Student: The site on our target, the TnpV protein from Bacillota, features a phenylalanine on a helix, with lysines nearby and leucines farther along. The binder is a nanobody, numbered sequentially along its chain.

Target: MKRKTKKINNHYVVDEIINHDENGYSGEAIELLAKFENYYEDLVSRQEAIIKEMDKLKAENKTNTVKFKQLFANKLNNSANLLILKQFGIH

Starting nanobody: QVQLQESGGGLVQAGGSLRLSCAASGSISSVNLFGWYRQAPGKQREFVAISIEGEIEYAGSVKGRFTISRDNAKNTVYLQMNSLEPEDTAVYYCNVLKNAQFYWGQGTQVTVSA

Predicted structure:
């Protein structure tokens, strides 16, 4: 992955071309930012889905099942990723 | 860097209780993910009790008998184990997620006799 930003005087800047038209701003740095945003939103969406499915299994008293254990392992992995992103100020 | 040391394991008869402690070498007040795992001989390590941002999950086999907690002033995580069964015999490990890394203790043996 090529870095798109530089630090200058405590601010980050993009020194690649950013285009502007009636639809907004575009460029490689914008596409990369969107990929990070999509990844973050996917983590949040998957976590919500996992929690909902785990709650259903709890209500059915099925917490000692392979399915529940797999959901919890995935919840743990997603939570770790979100907490690591939060440590970098991404939240 | 966080070093974790478990204690409180030992031999106990079925129906008994033990309290495991996991002492951290530094502050755990900012830790938002911590838990207990166990590994019996010949089996894979399995989760026992996990706290994720204050939400606590227990393995189905220990729910209602085990309680996870922590004391930030003492930098310690606890596992209270009640109504112990021979199937709870295992090495118990604590872990925390801090500074984007997981840290594990060395483990403490719990043996439950019939």
């Amino acid at each position: 992955m090529k870095r798109k930003t530089k630090k200058i005087n405590n601010h980050y800047v993009v020194d690649e071309i950013i285009n502007h038209d009636e639809n907004g701003y575009s460029g490689e740095a914008i596409e990369l930012l969107a990929k990070f945003e999509n990844y973050y939103e996917d983590l949040v969406s998957r976590q919500e889905a996992i929690i909902k499915e785990m709650d259903k299994l709890k209500a059915e008293n099925k917490t000692n099942t392979v399915k529940f254990k797999q959901l919890f392992a995935n919840k743990l992995n997603n939570s770790a990723n979100l907490l690591i992103l939060k440590q970098f100020g991404i939240h | 860097q966080v070093q974790l040391q478990e204690s409180g394991g030992g031999l106990v008869q079925a129906g008994g209780s033990l309290r495991l402690s996991c002492a951290a070498s530094g502050s755990i007040s900012s830790v938002n993910l911590f838990g207990w795992y166990r590994q019996a001989p010949g089996k894979q390590r399995e989760f026992v009790a996990i706290s994720i941002e204050g939400e606590i999950e227990y393995a189905g086999s220990v729910k209602g008998r085990f309680t996870i907690s922590r004391d930030n002033a003492k930098n310690t995580v606890y596992l209270q184990m009640n109504s112990l069964e021979p199937e709870d015999t295992a090495v118990y490990y604590c872990n925390v997620l801090k500074n984007a890394q997981f840290y594990w203790g060395q483990g403490t043996q719990v043996t439950v006799s019939a």

How do they meet?

Tutor: That phenylalanine is target F72, and the nanobody's F47, I50 and E57 rest against it. The nanobody also covers target L76, A80 and L83, while its glutamates pair with K58, K75 and K86. All structures and effects here come from computation, not from experiment. Each variant is compared with the reference, the best design up to that point.

Student: The first variant has L to I at position 33, I to V at position 50 and A to F at position 100. In CDR1, L33 touches target L76, A80 and L83. In CDR2, I50 touches F72 and L76. In CDR3, the backbone of A100 hydrogen-bonds to Q87.

Tutor: Computed binding goes up, and this becomes the reference. I33 adds target S79, V50 keeps only F72, and F100 trades the hydrogen bond for contact with I84, Q87 and F88. Binder E46 gains a salt bridge to K69, while those from E53 to K86 and E57 to K75 disappear. Covering more greasy surface may help, but no single mutation can take the credit.

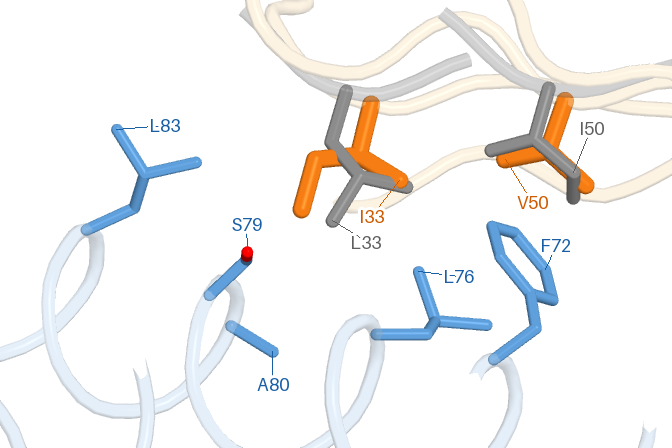
L to I at position 33 and I to V at position 50 near target F72, L76 and L83, with old side chains gray, new ones orange and target residues blue. Each close-up shows one of several predicted models, with close polar atoms joined by dashes; some don't hold up in repeat predictions, and the text doesn't count them.

Student: What about N to M at position 32, where the asparagine touches target L83?

Tutor: That brings a predicted gain, and M32 is carried forward. Its partner is still L83, but a flexible, nonpolar methionine probably suits a leucine better than a polar amide does.

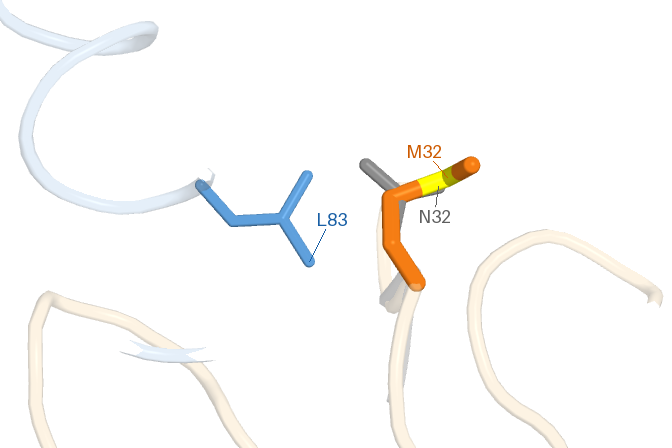
N to M at position 32 beside target L83.

Student: And F to L at position 34? F34 makes no lasting contact with the target.

Tutor: Computed binding is essentially unchanged, so the reference stays. L34 has no stable partner on the target either, which likely explains the indifference.

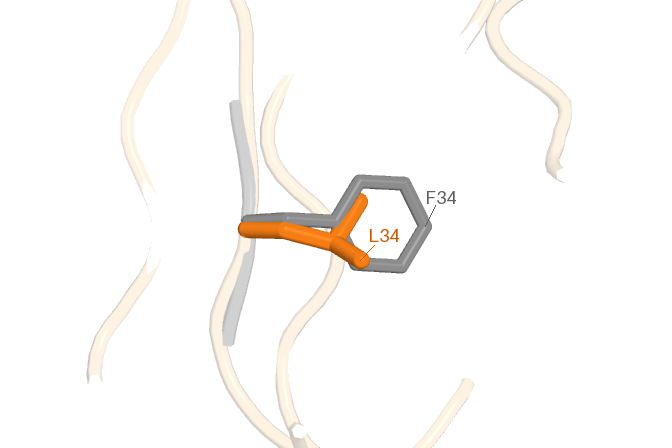
F to L at position 34, with no target residue close enough to draw.

Student: Take M to W at position 32 and L to M at position 97. M32 touches target L83, and L97, in CDR3, now touches A80.

Tutor: The pair is predicted to diminish binding greatly. W32 keeps L83 and adds Q87, and M97 keeps A80, so the contacts don't explain it. Touching more of the target need not mean fitting it better.

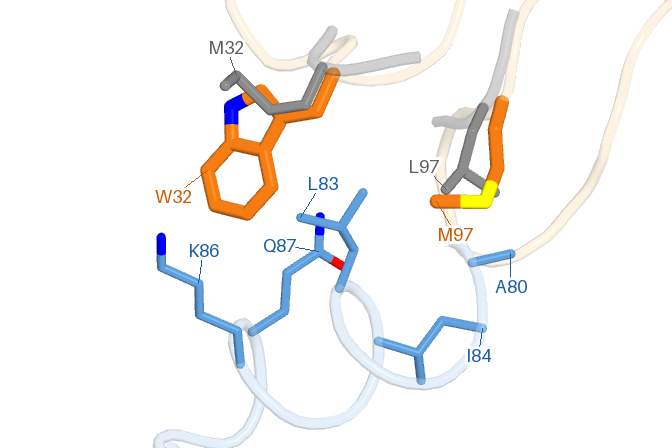
M to W at position 32 and L to M at position 97 near target A80, L83 and Q87.

Student: Now E to L at position 57 and F to V at position 100. E57, in CDR2, lies against target M54, F68 and F72 and forms a salt bridge with K58. F100 covers I84, Q87 and F88.

Tutor: Computed binding goes down sharply, and the nanobody cannot be placed reliably. Leucine has no charge to offer K58, and valine has less reach than phenylalanine. Either could be responsible.

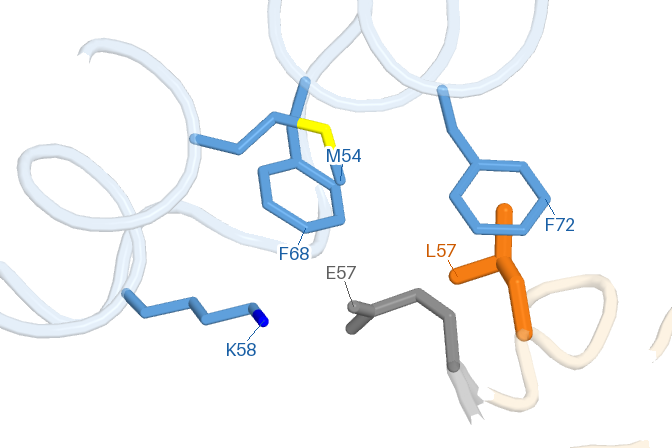
E to L at position 57 among target M54, K58, F68 and F72.

Student: Suppose we restore M to N at position 32, I to L at position 33 and F to A at position 100. M32 touches target L83, I33 spans L76, S79, A80 and L83, and F100 meets I84, Q87 and F88.

Tutor: The result is a predicted loss. N32 still touches L83, but L33 lets go of L76. A100 touches I84 and regains the hydrogen bond to Q87, but misses F88. Binder E57 recovers its bridge to K75, apparently too little to offset the thinner nonpolar coverage.

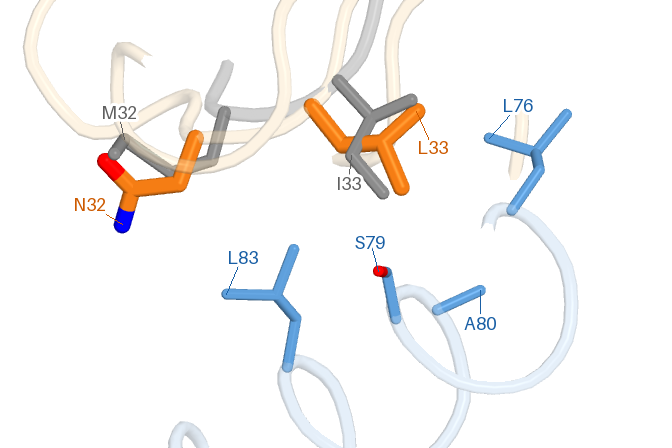
M to N at position 32 and I to L at position 33 near target L76, S79, A80 and L83.

Student: How about E to V at position 57, L to F at position 97 and F to W at position 102? E57 pairs with target K58 beside M54, F68 and F72, while L97 and F102 both touch A80.

Tutor: There is a large predicted loss. V57 keeps F68 and F72 but loses M54 and the salt bridge. F97 adds I84, and W102 shifts to L76, which binder I33 no longer touches. The missing charge is a plausible cause, though the bulky tryptophan could contribute.

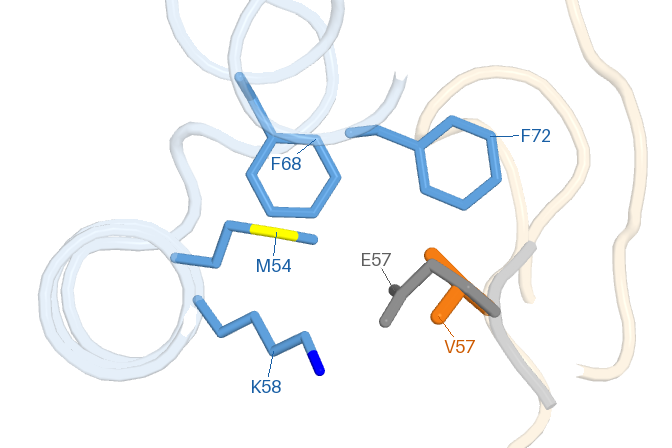
E to V at position 57 near target M54, K58, F68 and F72.

Student: Consider M to F at position 32, E to L at position 57 and F to L at position 100. The old residues meet target L83, the K58 patch and the I84 patch, respectively.

Tutor: Computed binding goes far down, with no dependable model of the complex. All the replacements are hydrophobic, so greasiness alone seems insufficient, though their effects can't be separated.

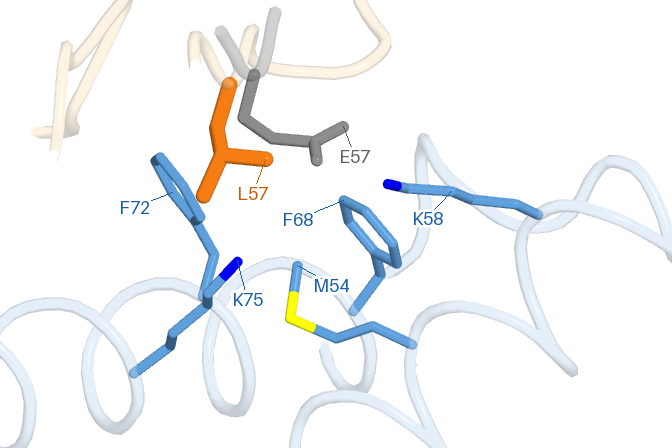
E to L at position 57 near target K58, F68, F72 and K75.

Student: What follows from L to I at position 97 and F to D at position 100? L97 touches target A80, and F100 lies over I84, Q87 and F88.

Tutor: A steep predicted loss, and the binder's position becomes uncertain. Aspartate would put a charge against largely nonpolar surface, which is probably costly, although isoleucine's branching may also matter.

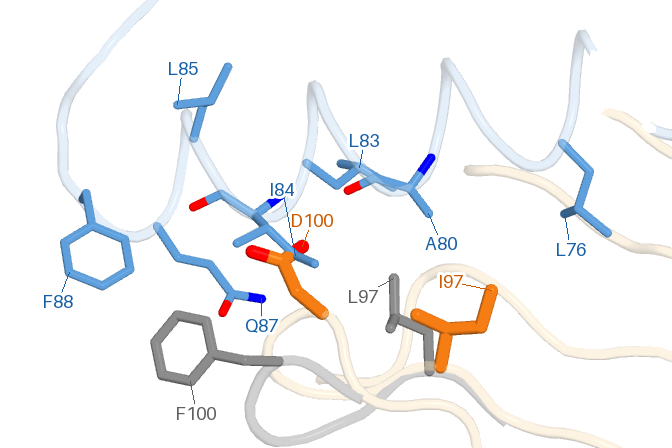
L to I at position 97 and F to D at position 100, overlaid on the reference pose near target A80, I84 and F88.

Student: And E to H at position 57 alone? The glutamate has its bridge to target K58 and its contacts with M54, F68 and F72.

Tutor: That mutation by itself is predicted to diminish binding severely, leaving no trustworthy arrangement. This isolates position 57. Glutamate can lay its carbon stem against the rings and offer its acidic tip to the lysine, and histidine presumably cannot do both.

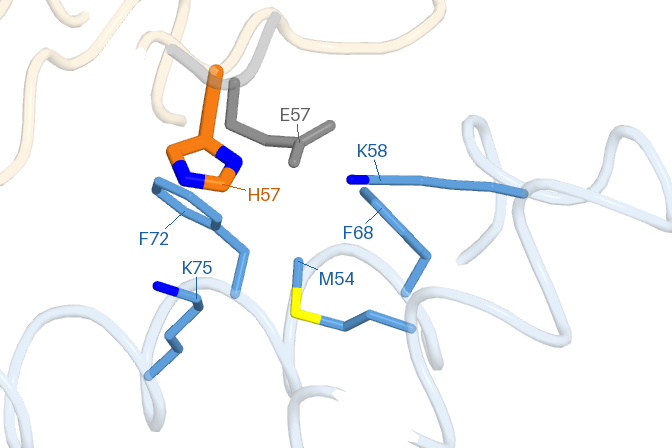
E to H at position 57 among target M54, K58, F68 and F72.

Student: Here is I to T at position 33, E to F at position 57 and F to V at position 100. I33 spans target L76 to L83, E57 pairs with K58, and F100 reaches F88.

Tutor: Computed binding goes down heavily, and no convincing complex emerges. An aromatic at 57 might seem suited to target F68 and F72, but it also gives up the charge. The smaller side chains at 33 and 100 may add to the cost.

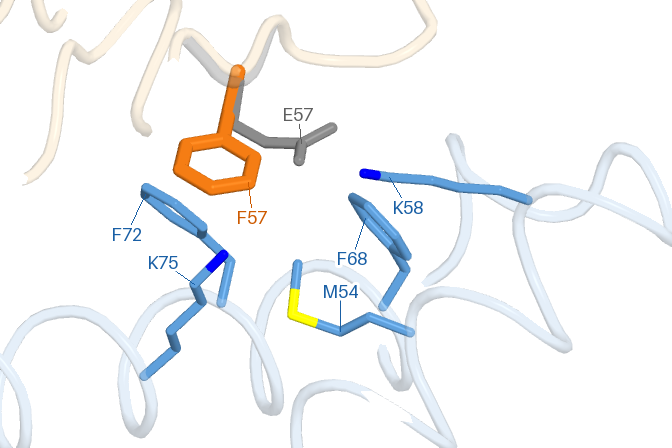
E to F at position 57, overlaid on the reference pose near target K58, F68 and F72.

Student: What of M to I at position 32, which touches target L83, with E to L at position 57, the partner of K58?

Tutor: The predicted loss is large, and the docking is unresolved. Binder F100 is intact this time, which strengthens the suspicion about losing E57, though I32 is not cleared.

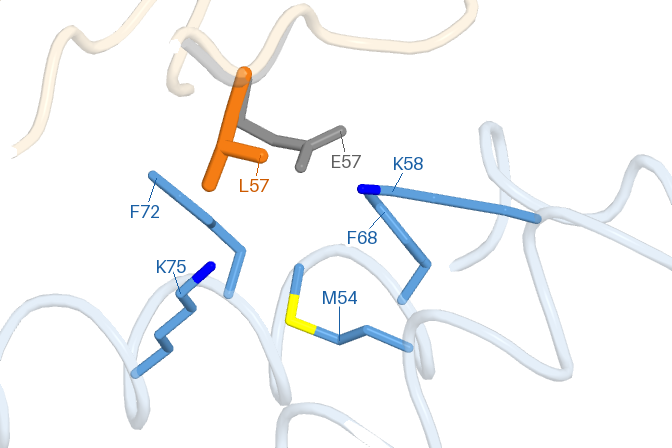
E to L at position 57, overlaid on the reference pose near target M54, K58 and F72.

Student: Then I to Y at position 52. This CDR2 isoleucine sits against target F72, L76 and S79.

Tutor: Computed binding goes down drastically, and the model finds no reliable placement. Position 52 faces the middle of the site, where a long ring with a hydroxyl may not fit.

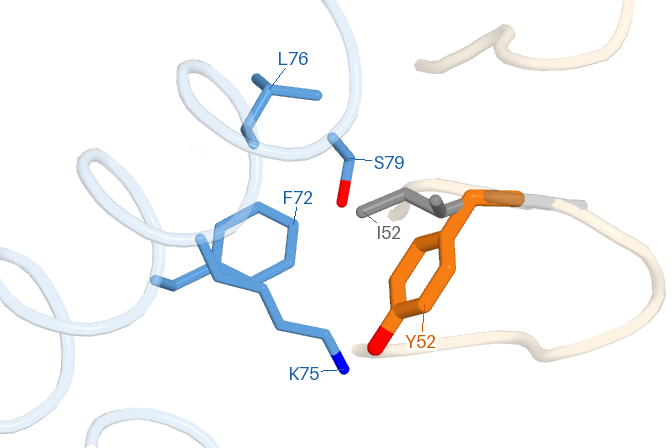
I to Y at position 52, overlaid on the reference pose near target F72, K75, L76 and S79.

Student: How does I to L at position 52 fare with E to N at position 55? I52 touches target F72, L76 and S79, and neighbouring E55 forms a salt bridge with K75.

Tutor: Together they are predicted to diminish binding strongly, with no clear binding mode. Leucine keeps the size but changes the branching, and asparagine removes the charge facing K75. Shape, charge or both could be the cause.

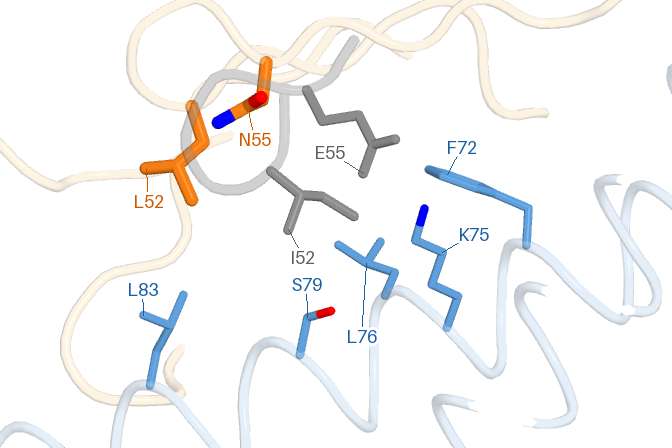
I to L at position 52 and E to N at position 55, overlaid on the reference pose near target F72, K75 and L76.

Student: Take I to L at position 33 with I to P at position 52. Both isoleucines touch target L76 and S79, with I33 extending to A80 and L83, and I52 to F72.

Tutor: This gives a large predicted loss and no credible pose. Proline may distort the CDR2 backbone. L33 has appeared in well-placed designs, so proline is the likelier cause.

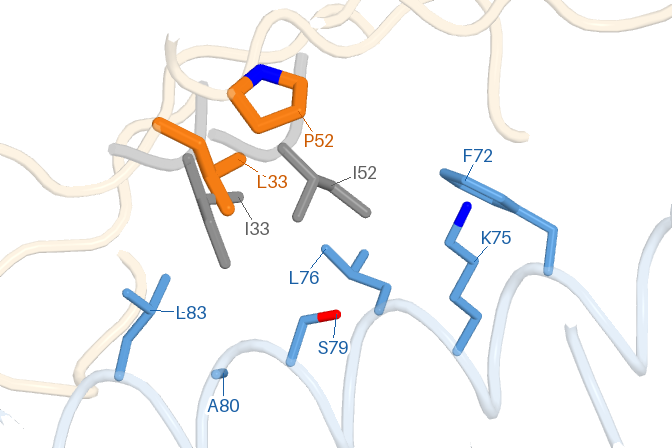
I to L at position 33 and I to P at position 52, overlaid on the reference pose near target F72, L76 and L83.

Student: Now I to M at position 33, L to F at position 97 and F to L at position 100. I33 spans target L76 to L83, L97 touches A80, and F100 covers I84, Q87 and F88.

Tutor: Computed binding goes down. F97 spreads over A80, L83 and I84, but M33 loses L76 and L100 loses F88. Those lost contacts may outweigh whatever the new ring adds.

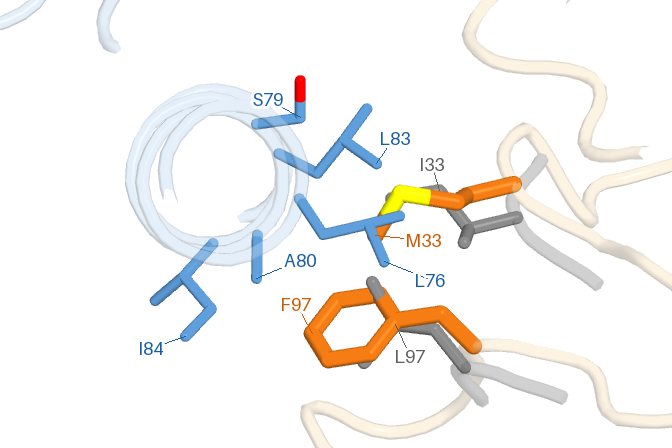
I to M at position 33 and L to F at position 97 near target L76, A80, L83 and I84.

Student: What about V to E at position 50, L to Y at position 97 and F to V at position 100? V50 touches target F72, L97 touches A80, and F100 covers the I84 patch.

Tutor: The set is predicted to diminish binding greatly, and the complex is too uncertain to read contacts from. A charge pressed against F72 could be costly, as could the added hydroxyl at 97 or the shorter side chain at 100.

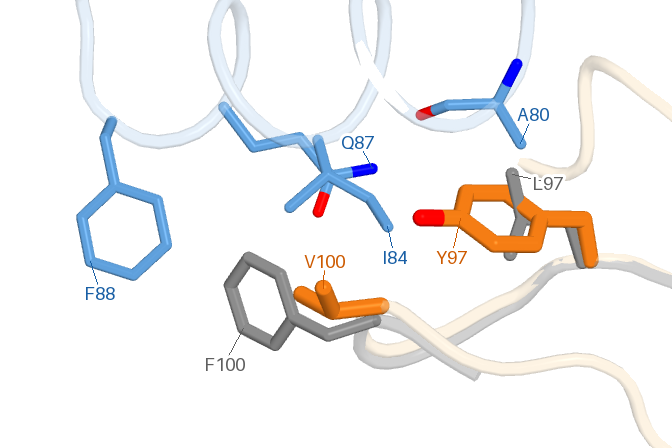
L to Y at position 97 and F to V at position 100, overlaid on the reference pose near target A80, I84 and F88.

Student: And L to F at position 97 with K to Y at position 98? L97 touches target A80, while K98 has no persistent partner on the target.

Tutor: This pair is predicted to boost binding, and it becomes the reference. F97 covers A80, L83 and I84, and binder I52 picks up K75. The ring plausibly fills the space beside the small alanine. It also appeared in variants with predicted losses, but those altered other contact residues. Y98 makes no lasting contact, yet could act indirectly, so the credit stays with the pair.

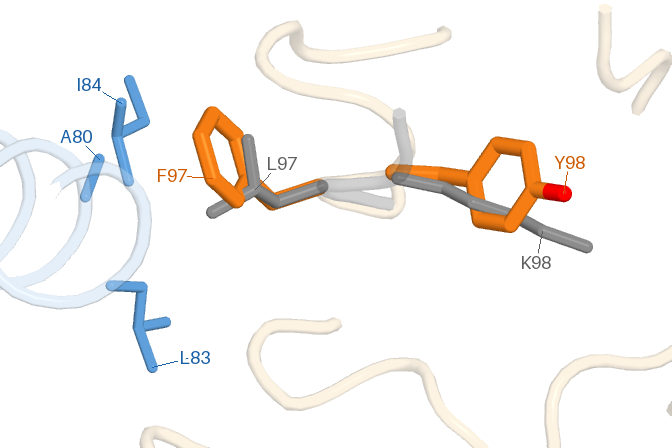
L to F at position 97 and K to Y at position 98 near target A80, L83 and I84.

Student: How about V to I at position 50 and I to R at position 52? V50 touches target F72, and I52 now touches F72, K75 and L76.

Tutor: Computed binding goes down a long way, with no reliable placement. The starting design accommodated I50, so suspicion falls on arginine, which would bring a long, positive side chain next to K75.

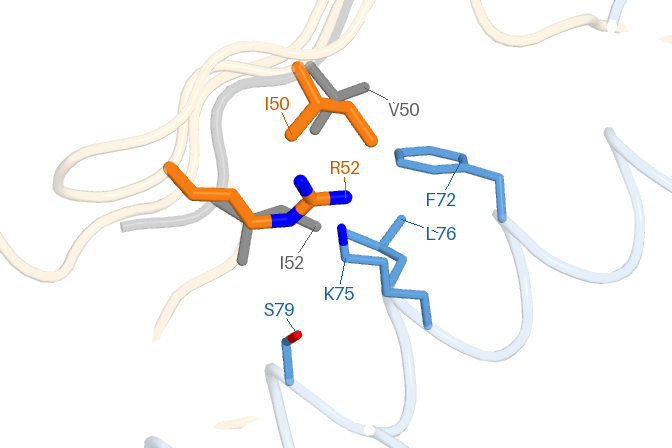
V to I at position 50 and I to R at position 52, overlaid on the reference pose near target F72, K75 and L76.

Student: Which design comes out best overall?

Tutor: The one carrying M32, I33, V50, F97, Y98 and F100. Its predicted binding is far better than that of the start, though the modelled interface is only moderately confident.

Final nanobody: QVQLQESGGGLVQAGGSLRLSCAASGSISSVMIFGWYRQAPGKQREFVAVSIEGEIEYAGSVKGRFTISRDNAKNTVYLQMNSLEPEDTAVYYCNVFYNFQFYWGQGTQVTVSA

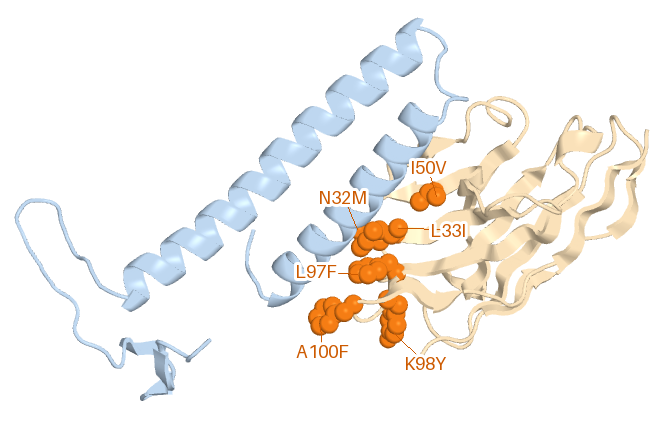
The whole final complex, with the target pale blue, the binder pale orange and side chains that differ from the start as orange spheres.

Student: So what does this target want from a binder?

Tutor: The predictions favor a well-fitted nonpolar surface along the helix, bordered by acids. Around target F72 and L76, that means the binder's framework F47 and compact, branched side chains at 33, 50 and 52. Toward L83, I84 and F88, it means methionine at 32 and phenylalanines at 97 and 100, with F102 beside A80. Glutamates at 46, 55 and 57 meet target K69, K75 and K58.

The evidence from single mutations is clearest for choosing M32 over asparagine and for keeping I52 and E57. Every variant that replaces either of those last two suffers a large predicted loss. With less certainty, the predictions also argue against putting charges on the nonpolar patches, shrinking F100 or using a bulky ring at 32.